The target was A3E87_08110, a bacterial protein of the UPF0250 family. Its binding site spanned several strands, the face of a helix and nearby loops, and the binder was a nanobody. All structures and binding effects described here were predicted by computer, and none was measured in a laboratory.

Target sequence: MPTEQPSALQFPCEFPIKVIGNNSETFEIEVLTIIKQYVRNLRENAIRTKPSKNSKYLAITITINAQSQQQLDTIYQALNQCPLVQIAL

Starting nanobody: QVQLQESGGGLVQAGGSLRLSCAASEHTSSIHGMGWFRQAPGKEREFVAAIVIAIDLPYYADSVKGRFTISRDNAKRTQYLQMSSLKPEDTAVYYCAAAHLDDDDADSDNLFYWGQGTQVTVSS

Predicted structure:
Amino acid sequence: MPTEQPSALQFPCEFPIKVIGNNSETFEIEVLTIIKQYVRNLRENAIRTKPSKNSKYLAITITINAQSQQQLDTIYQALNQCPLVQIAL
Amino acid sequence: QVQLQESGGGLVQAGGSLRLSCAASEHTSSIHGMGWFRQAPGKEREFVAAIVIAIDLPYYADSVKGRFTISRDNAKRTQYLQMSSLKPEDTAVYYCAAAHLDDDDADSDNLFYWGQGTQVTVSS
């Protein structure tokens, strides 16, 4: 049986979600669209982007006030289903 | 700089199992997660599985859900990919990747660190 352990995080907490994808004009918009489906109080300064050195990839960091482990799990599953997202961490 | 070393690949019959390992050469608090990608001949590299380290959350490509399990050994700085119910379509070079998304790094020219790859061949 897998051991059920409480999350190392104490909720609510500030949590940075990091998303990497190909650097396209629509990638950031699609990621934000997904995040806003599950996060009600996203601040304007919650989002940072950084292109890779050769600009092939874009890293987006969205800092949310995470309410539960389940909220985070749901967000990561939604990001994984997005074709523009290579990986979310 | 993180260096990754994969092991555990090989030849296996359809329906069989393999466990891949990926050892990291050093600890760094800035590694956000680790993952596995694969590349079959003539195809683009595709995502297989990842683990978000901070919340211990594994997730998988649809093509491998229910058959592959990603896990970590915290003491050994090692990630594992347990592959079960293998199919010929799983034949590929499997690459371990680590995401180093340190916002304090002014030179972020490497979003991923990659291993050299390990071959998995599934015979029909």

Residues are numbered sequentially along each chain, without an antibody numbering scheme. Mutations always refer to the binder. Initially, its CDR2 lay against the target's helix and F15, CDR3 reached across the strands near target K18 and I20, and framework residues F37 and F47 covered target I87.

## Step 1: Y59P

In CDR2, Y59 rested against target N80 and hydrogen-bonded to the backbone of target A88. With Y59P, predicted affinity decreased. Proline touched target Q77 and N80, but the hydrogen bond disappeared and the binder shifted. Losing that anchor, or constraining the backbone with proline, may explain the drop. The starting design remained the current lead.

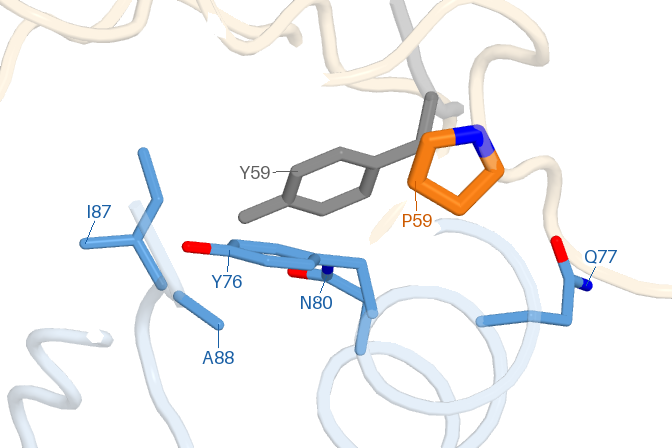
Y59P near target Y76, Q77, N80, I87 and A88, with the old side chain gray, the new one orange and target residues blue. Each close-up shows one of several predicted models, with close polar atoms joined by dashes; a bond that most other predictions lack is treated as absent in the text.

## Step 2: L101I

L101I altered a CDR3 leucine that leaned on target K18. The modelled interaction was essentially unchanged. Isoleucine only grazed K18, suggesting that this contact contributed little. The mutation was not kept.

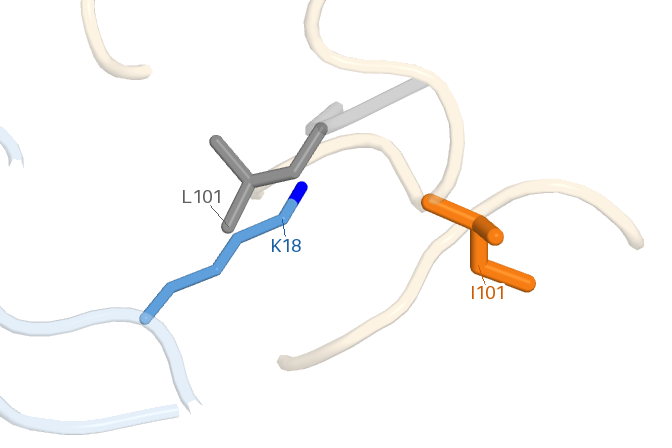
L101I beside target K18, with the old binder overlaid on the new pose.

## Step 3: F112L

F112, in CDR3, sat against the hydrophobic target residues I20 and I87. The F112L variant was predicted to bind much more tightly and became the current lead. Leucine kept both partners, while binder Y59 gained contact with target A88 and binder L111 with target L58. A smaller, more flexible side chain probably let the neighboring surfaces settle together.

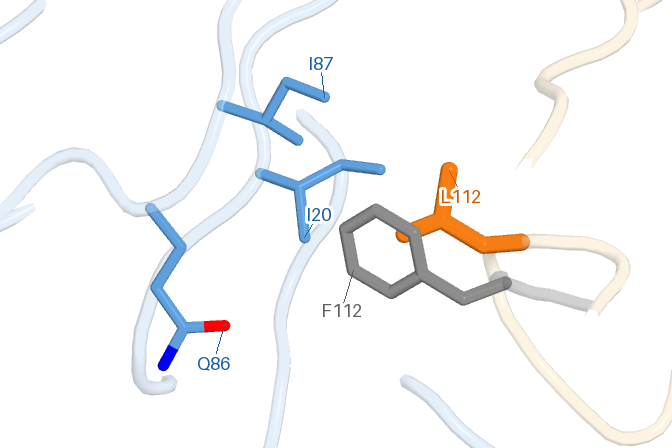
F112L among target I20, Q86 and I87.

## Step 4: A54Y

A54Y replaced a small CDR2 residue that touched target F15. The modelled interaction got much weaker, and the mutation was dropped. Despite its size, tyrosine merely brushed target L9 and F15. The space that suited a methyl group probably could not accommodate a ring.

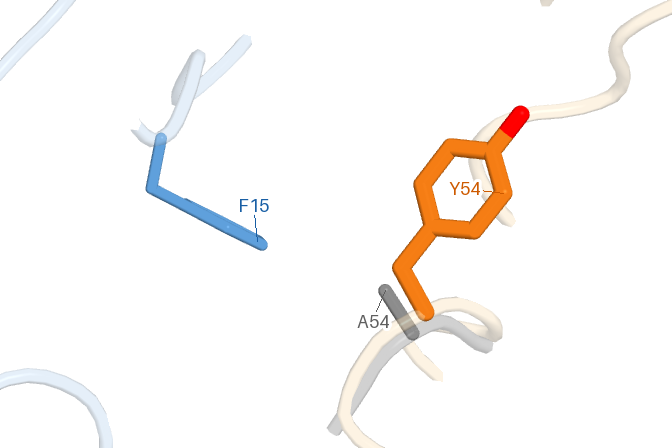
A54Y next to target F15.

## Step 5: H100T+N110G

Both positions lay in CDR3, where H100 made a backbone hydrogen bond to target K18 and N110 had no steady partner. Predicted affinity increased, and the pair joined the current lead. Threonine preserved the bond, glycine lightly touched target I20 and Y57, and binder L111 lost contact with that tyrosine. These contacts did not explain the gain, and neither mutation was tested alone.

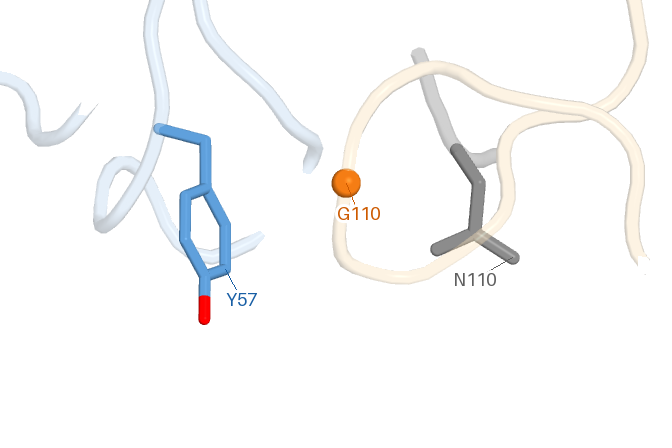
N110G near target Y57, with the old binder overlaid on the new pose.

## Step 6: G33Y+I55N+G110D+L111F

G33, in CDR1, grazed target L89, and G110 grazed target I20 and Y57. I55, in CDR2, nestled against target F15, Q69, L72 and Y76, with a backbone hydrogen bond to Q69. L111 lay on target P51, S52, L58 and A59.

The combination was predicted to be very harmful and was discarded. The binder shifted, and although Y33 and F111 made broad contacts, N55 only skimmed target Q69 and D110 only skimmed target S52. Putting polar asparagine into a hydrophobic patch was one plausible cause.

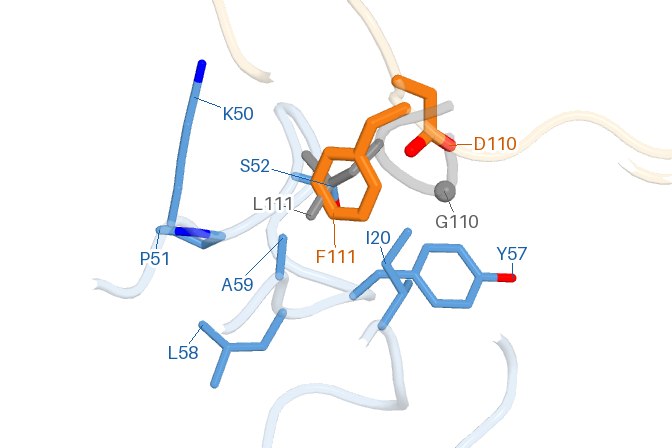
L111F and G110D near target I20, S52, Y57, L58 and A59.

## Step 7: I55S+L101Y

This step changed I55, on the patch around target F15, L72 and Y76, and L101, now against target P16. Predicted affinity fell sharply, so neither mutation was retained. Y101 still met P16, but S55 made only glancing contact with target L9 and Q69. Serine was probably too small and polar to cover the patch.

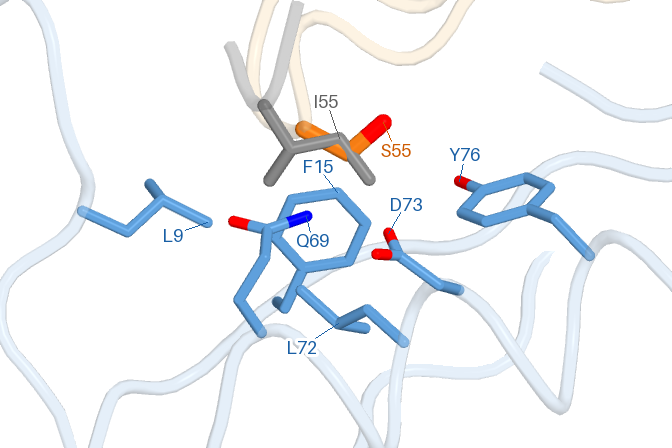
I55S facing target L9, F15, Q69, L72 and Y76.

## Step 8: I55N+A99W

Here the same I55 was mutated along with A99, a CDR3 residue at the fringe of target K18 and L89. The design was predicted to bind far more weakly and was set aside. No reliable binding arrangement emerged, so its contacts could not be read. Lost hydrophobic contact at 55 and crowding by tryptophan were both possible causes.

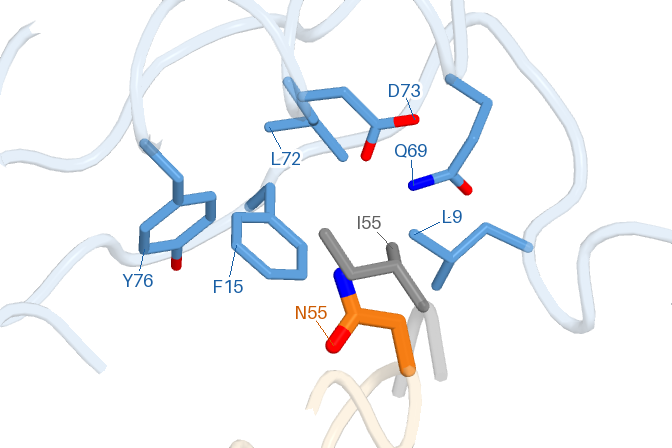
I55N with target F15, Q69, L72 and Y76.

## Step 9: G33I+M34L+D103W+D107Q

G33 and M34, in CDR1, lightly touched target L89. In CDR3, D103 formed a salt bridge with target K18 and a backbone hydrogen bond to target K50, while D107 rested against target K53. The modelled interaction weakened greatly, and the current lead stayed. The binder's placement was again uncertain. Removing two negative charges beside target lysines may have hurt, though the CDR1 changes could also have contributed.

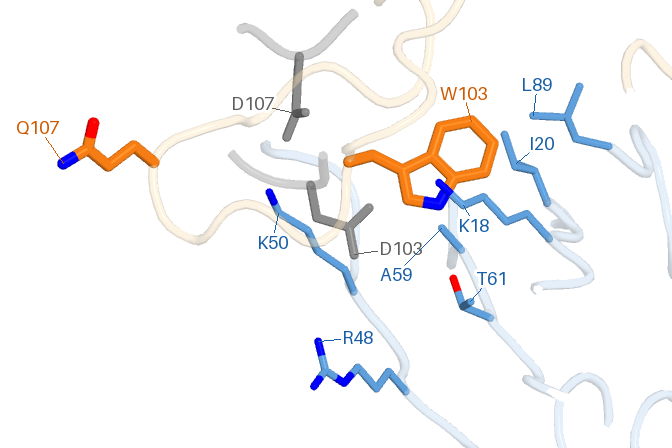
D103W and D107Q with target residues including K18, R48 and K50.

## Step 10: I55V+L111F

I55 covered the patch beside the target's helix, and L111 lay around target S52, L58 and A59. Mutating both brought a large decrease in predicted affinity, and the pair was dropped. V55 kept target L72, Y76 and the bond to Q69 but lost F15. The binder shifted, with F111 moving to target I87 and L89. Both replacements were hydrophobic, so shape probably mattered too.

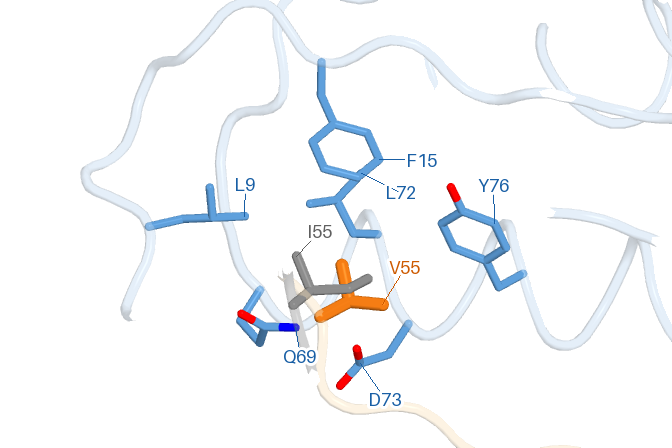
I55V near target F15, Q69, L72 and Y76.

## Step 11: H32L+M34V+P58T+A106P

H32, in CDR1, touched target F15, P16 and L89 and hydrogen-bonded to the backbones of the last two. M34 grazed target L89, while P58 in CDR2 and A106 in CDR3 had no steady partners. This variant was predicted to bind more tightly and became the current lead.

L32 gave up the hydrogen bonds and settled against target K18 and L89, while the other three positions stayed peripheral. Binder L111 regained target Y57, and L112 regained target I87. Better hydrophobic fit or altered loop shape could have helped, but no single mutation could be credited.

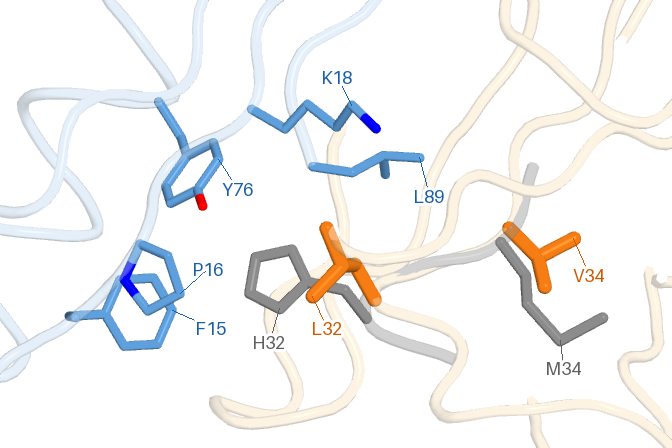
H32L and M34V near target F15, P16, K18 and L89.

## Step 12: I55Y+D56S+D102W+G110I

I55 held its patch, now including target L9. D56, D102 and G110 made only faint contacts, with target P6, K18 and S52/Y57 respectively. The modelled interaction became much weaker, and the set was rejected. Y55 left the helix for target L9, F15 and P16, and S56 had no steady partner. W102 and I110 gained contacts on the strands, but binder F47 and A50 lost target I87. The added bulk may have pushed the binder out of position.

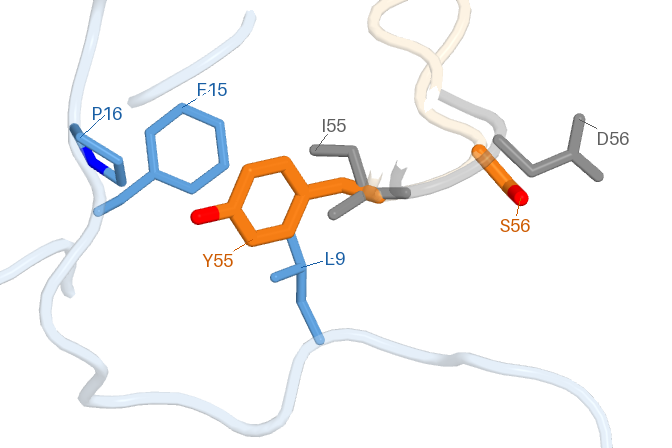
I55Y and D56S near target L9, F15 and P16, with the old binder overlaid on the new pose.

## Step 13: L32F

L32F enlarged the residue lying against target K18 and L89. Predicted affinity decreased, so leucine stayed. Phenylalanine kept both partners, but binder A54, T100 and L101 lost their links to target F15, K18 and P16 respectively. The ring probably displaced neighboring loops.

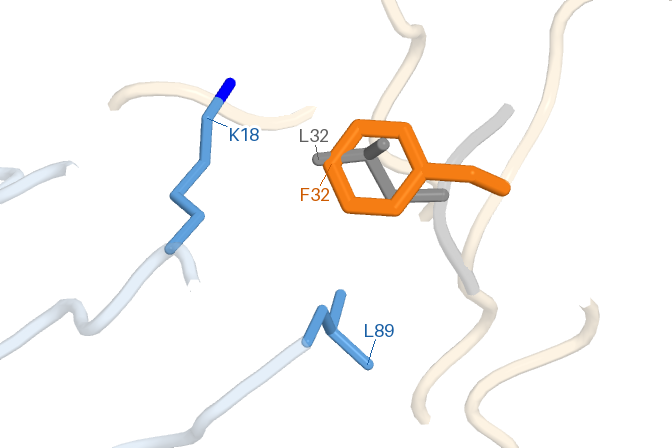
L32F beside target K18 and L89.

## Step 14: V52T+L57V+Y59F+L111E

In CDR2, V52 touched target Y76 and L89, L57 touched target D73 and Y76, and Y59 bonded to the backbone of target A88. L111 covered target I20, S52, Y57, L58 and A59. Together the mutations were predicted to be strongly harmful, and none was kept. The binder shifted, T52 and E111 made little contact, and V57 and F59 found different partners. Likely costs included the missing tyrosine hydroxyl and a charge introduced at a largely nonpolar surface.

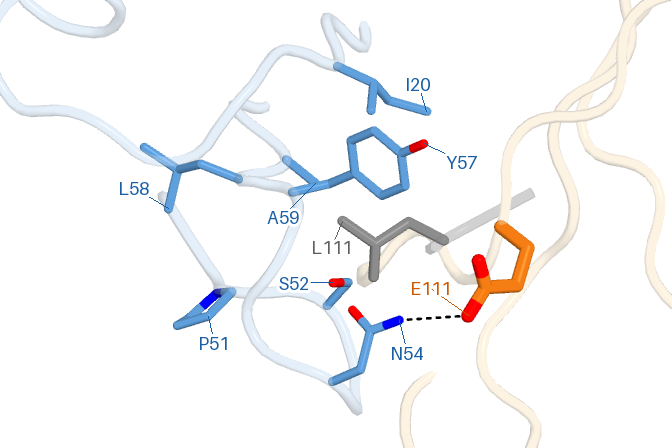
L111E near target I20, S52, Y57, L58 and A59.

## Step 15: D107S

D107 by now only brushed target K53. D107S was predicted to be harmless, though it offered no gain and was not adopted. Serine had no steady partner, suggesting that this charge mattered little.

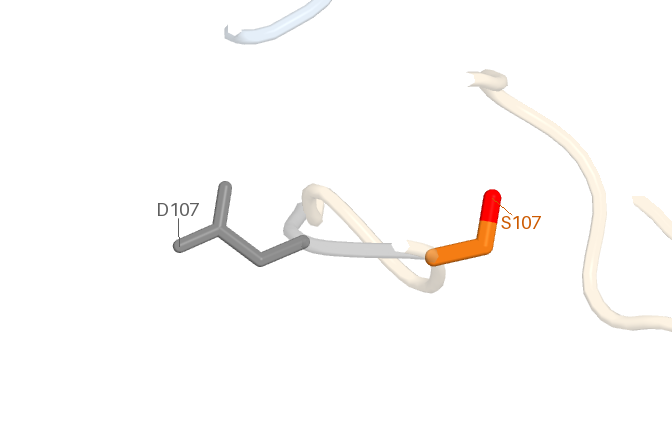
D107S, with the old binder overlaid on the new pose and no target residue close enough to draw.

## Step 16: G35Y

G35, in CDR1, made marginal contact with target I87. With G35Y the modelled interaction got weaker, and glycine was retained. Tyrosine reached target I87 and L89 and hydrogen-bonded to the backbone of A88. However, binder L32, F37 and F47 lost contacts along that same strand, so the ring probably displaced more than it added.

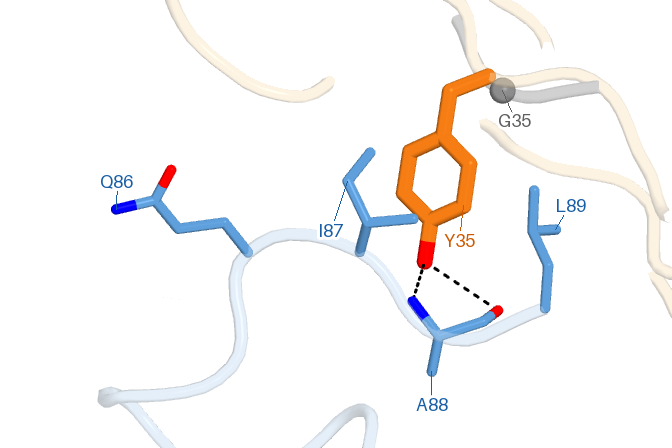
G35Y against target Q86, I87, A88 and L89.

## Step 17: A99P+L112F

A99 grazed target K18 and L89, and L112 sat against target I20 and I87. The variant was predicted to bind much more weakly and was discarded. P99 met target L89 and F112 kept both partners, but binder L32 lost target K18 and L89. The result fitted the preference for leucine in step 3, although proline may also have distorted CDR3.

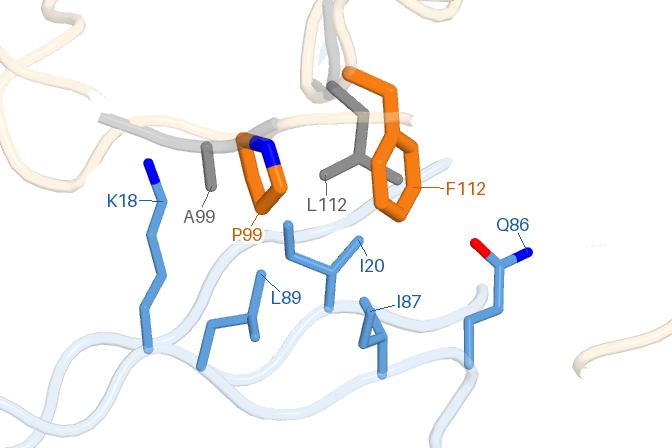
L112F and A99P near target K18, I20, I87 and L89.

## What this target wants

The best design came from step 11 and carried H32L+M34V+P58T+H100T+A106P+N110G+F112L. Its interface was modelled with confidence, and its predicted affinity was far above that of the starting nanobody.

Final sequence: QVQLQESGGGLVQAGGSLRLSCAASEHTSSILGVGWFRQAPGKEREFVAAIVIAIDLTYYADSVKGRFTISRDNAKRTQYLQMSSLKPEDTAVYYCAAATLDDDDPDSDGLLYWGQGTQVTVSS

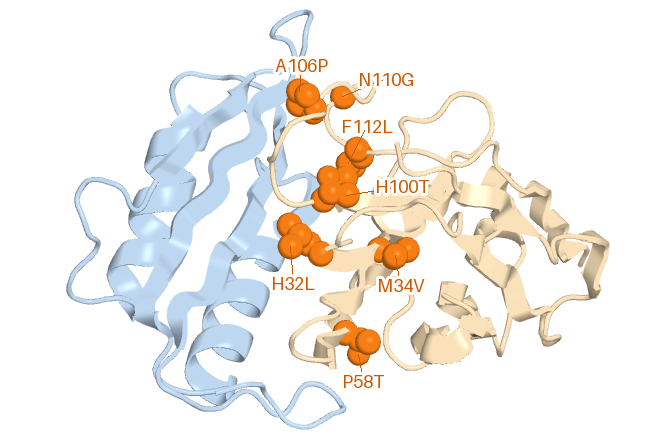
The final complex, with the target pale blue, the binder pale orange and side chains that differ from the start as orange spheres.

The predictions favored medium-sized aliphatic side chains on the target's hydrophobic patches. The clearest case was binder L112 against target I20 and I87, and leucine also outperformed phenylalanine at binder position 32. Binder I55 covered target L9, F15, L72 and Y76, and L111 covered the surface around target I20, Y57 and A59. Every variant replacing either fared much worse, though each carried other mutations too.

The favored design also kept binder F37 and F47 over target I87, V52 and L57 against target Y76, and Y59 bonded to the backbone of target A88. Binder positions 101 and 107 tolerated the single changes tried.

The predictions argued against aromatic rings at binder positions 32, 35, 54 and 112, against proline at 59 and, less directly, against polar residues at 55 and 111. They favored side chains that fitted the available space without dislodging their neighbors.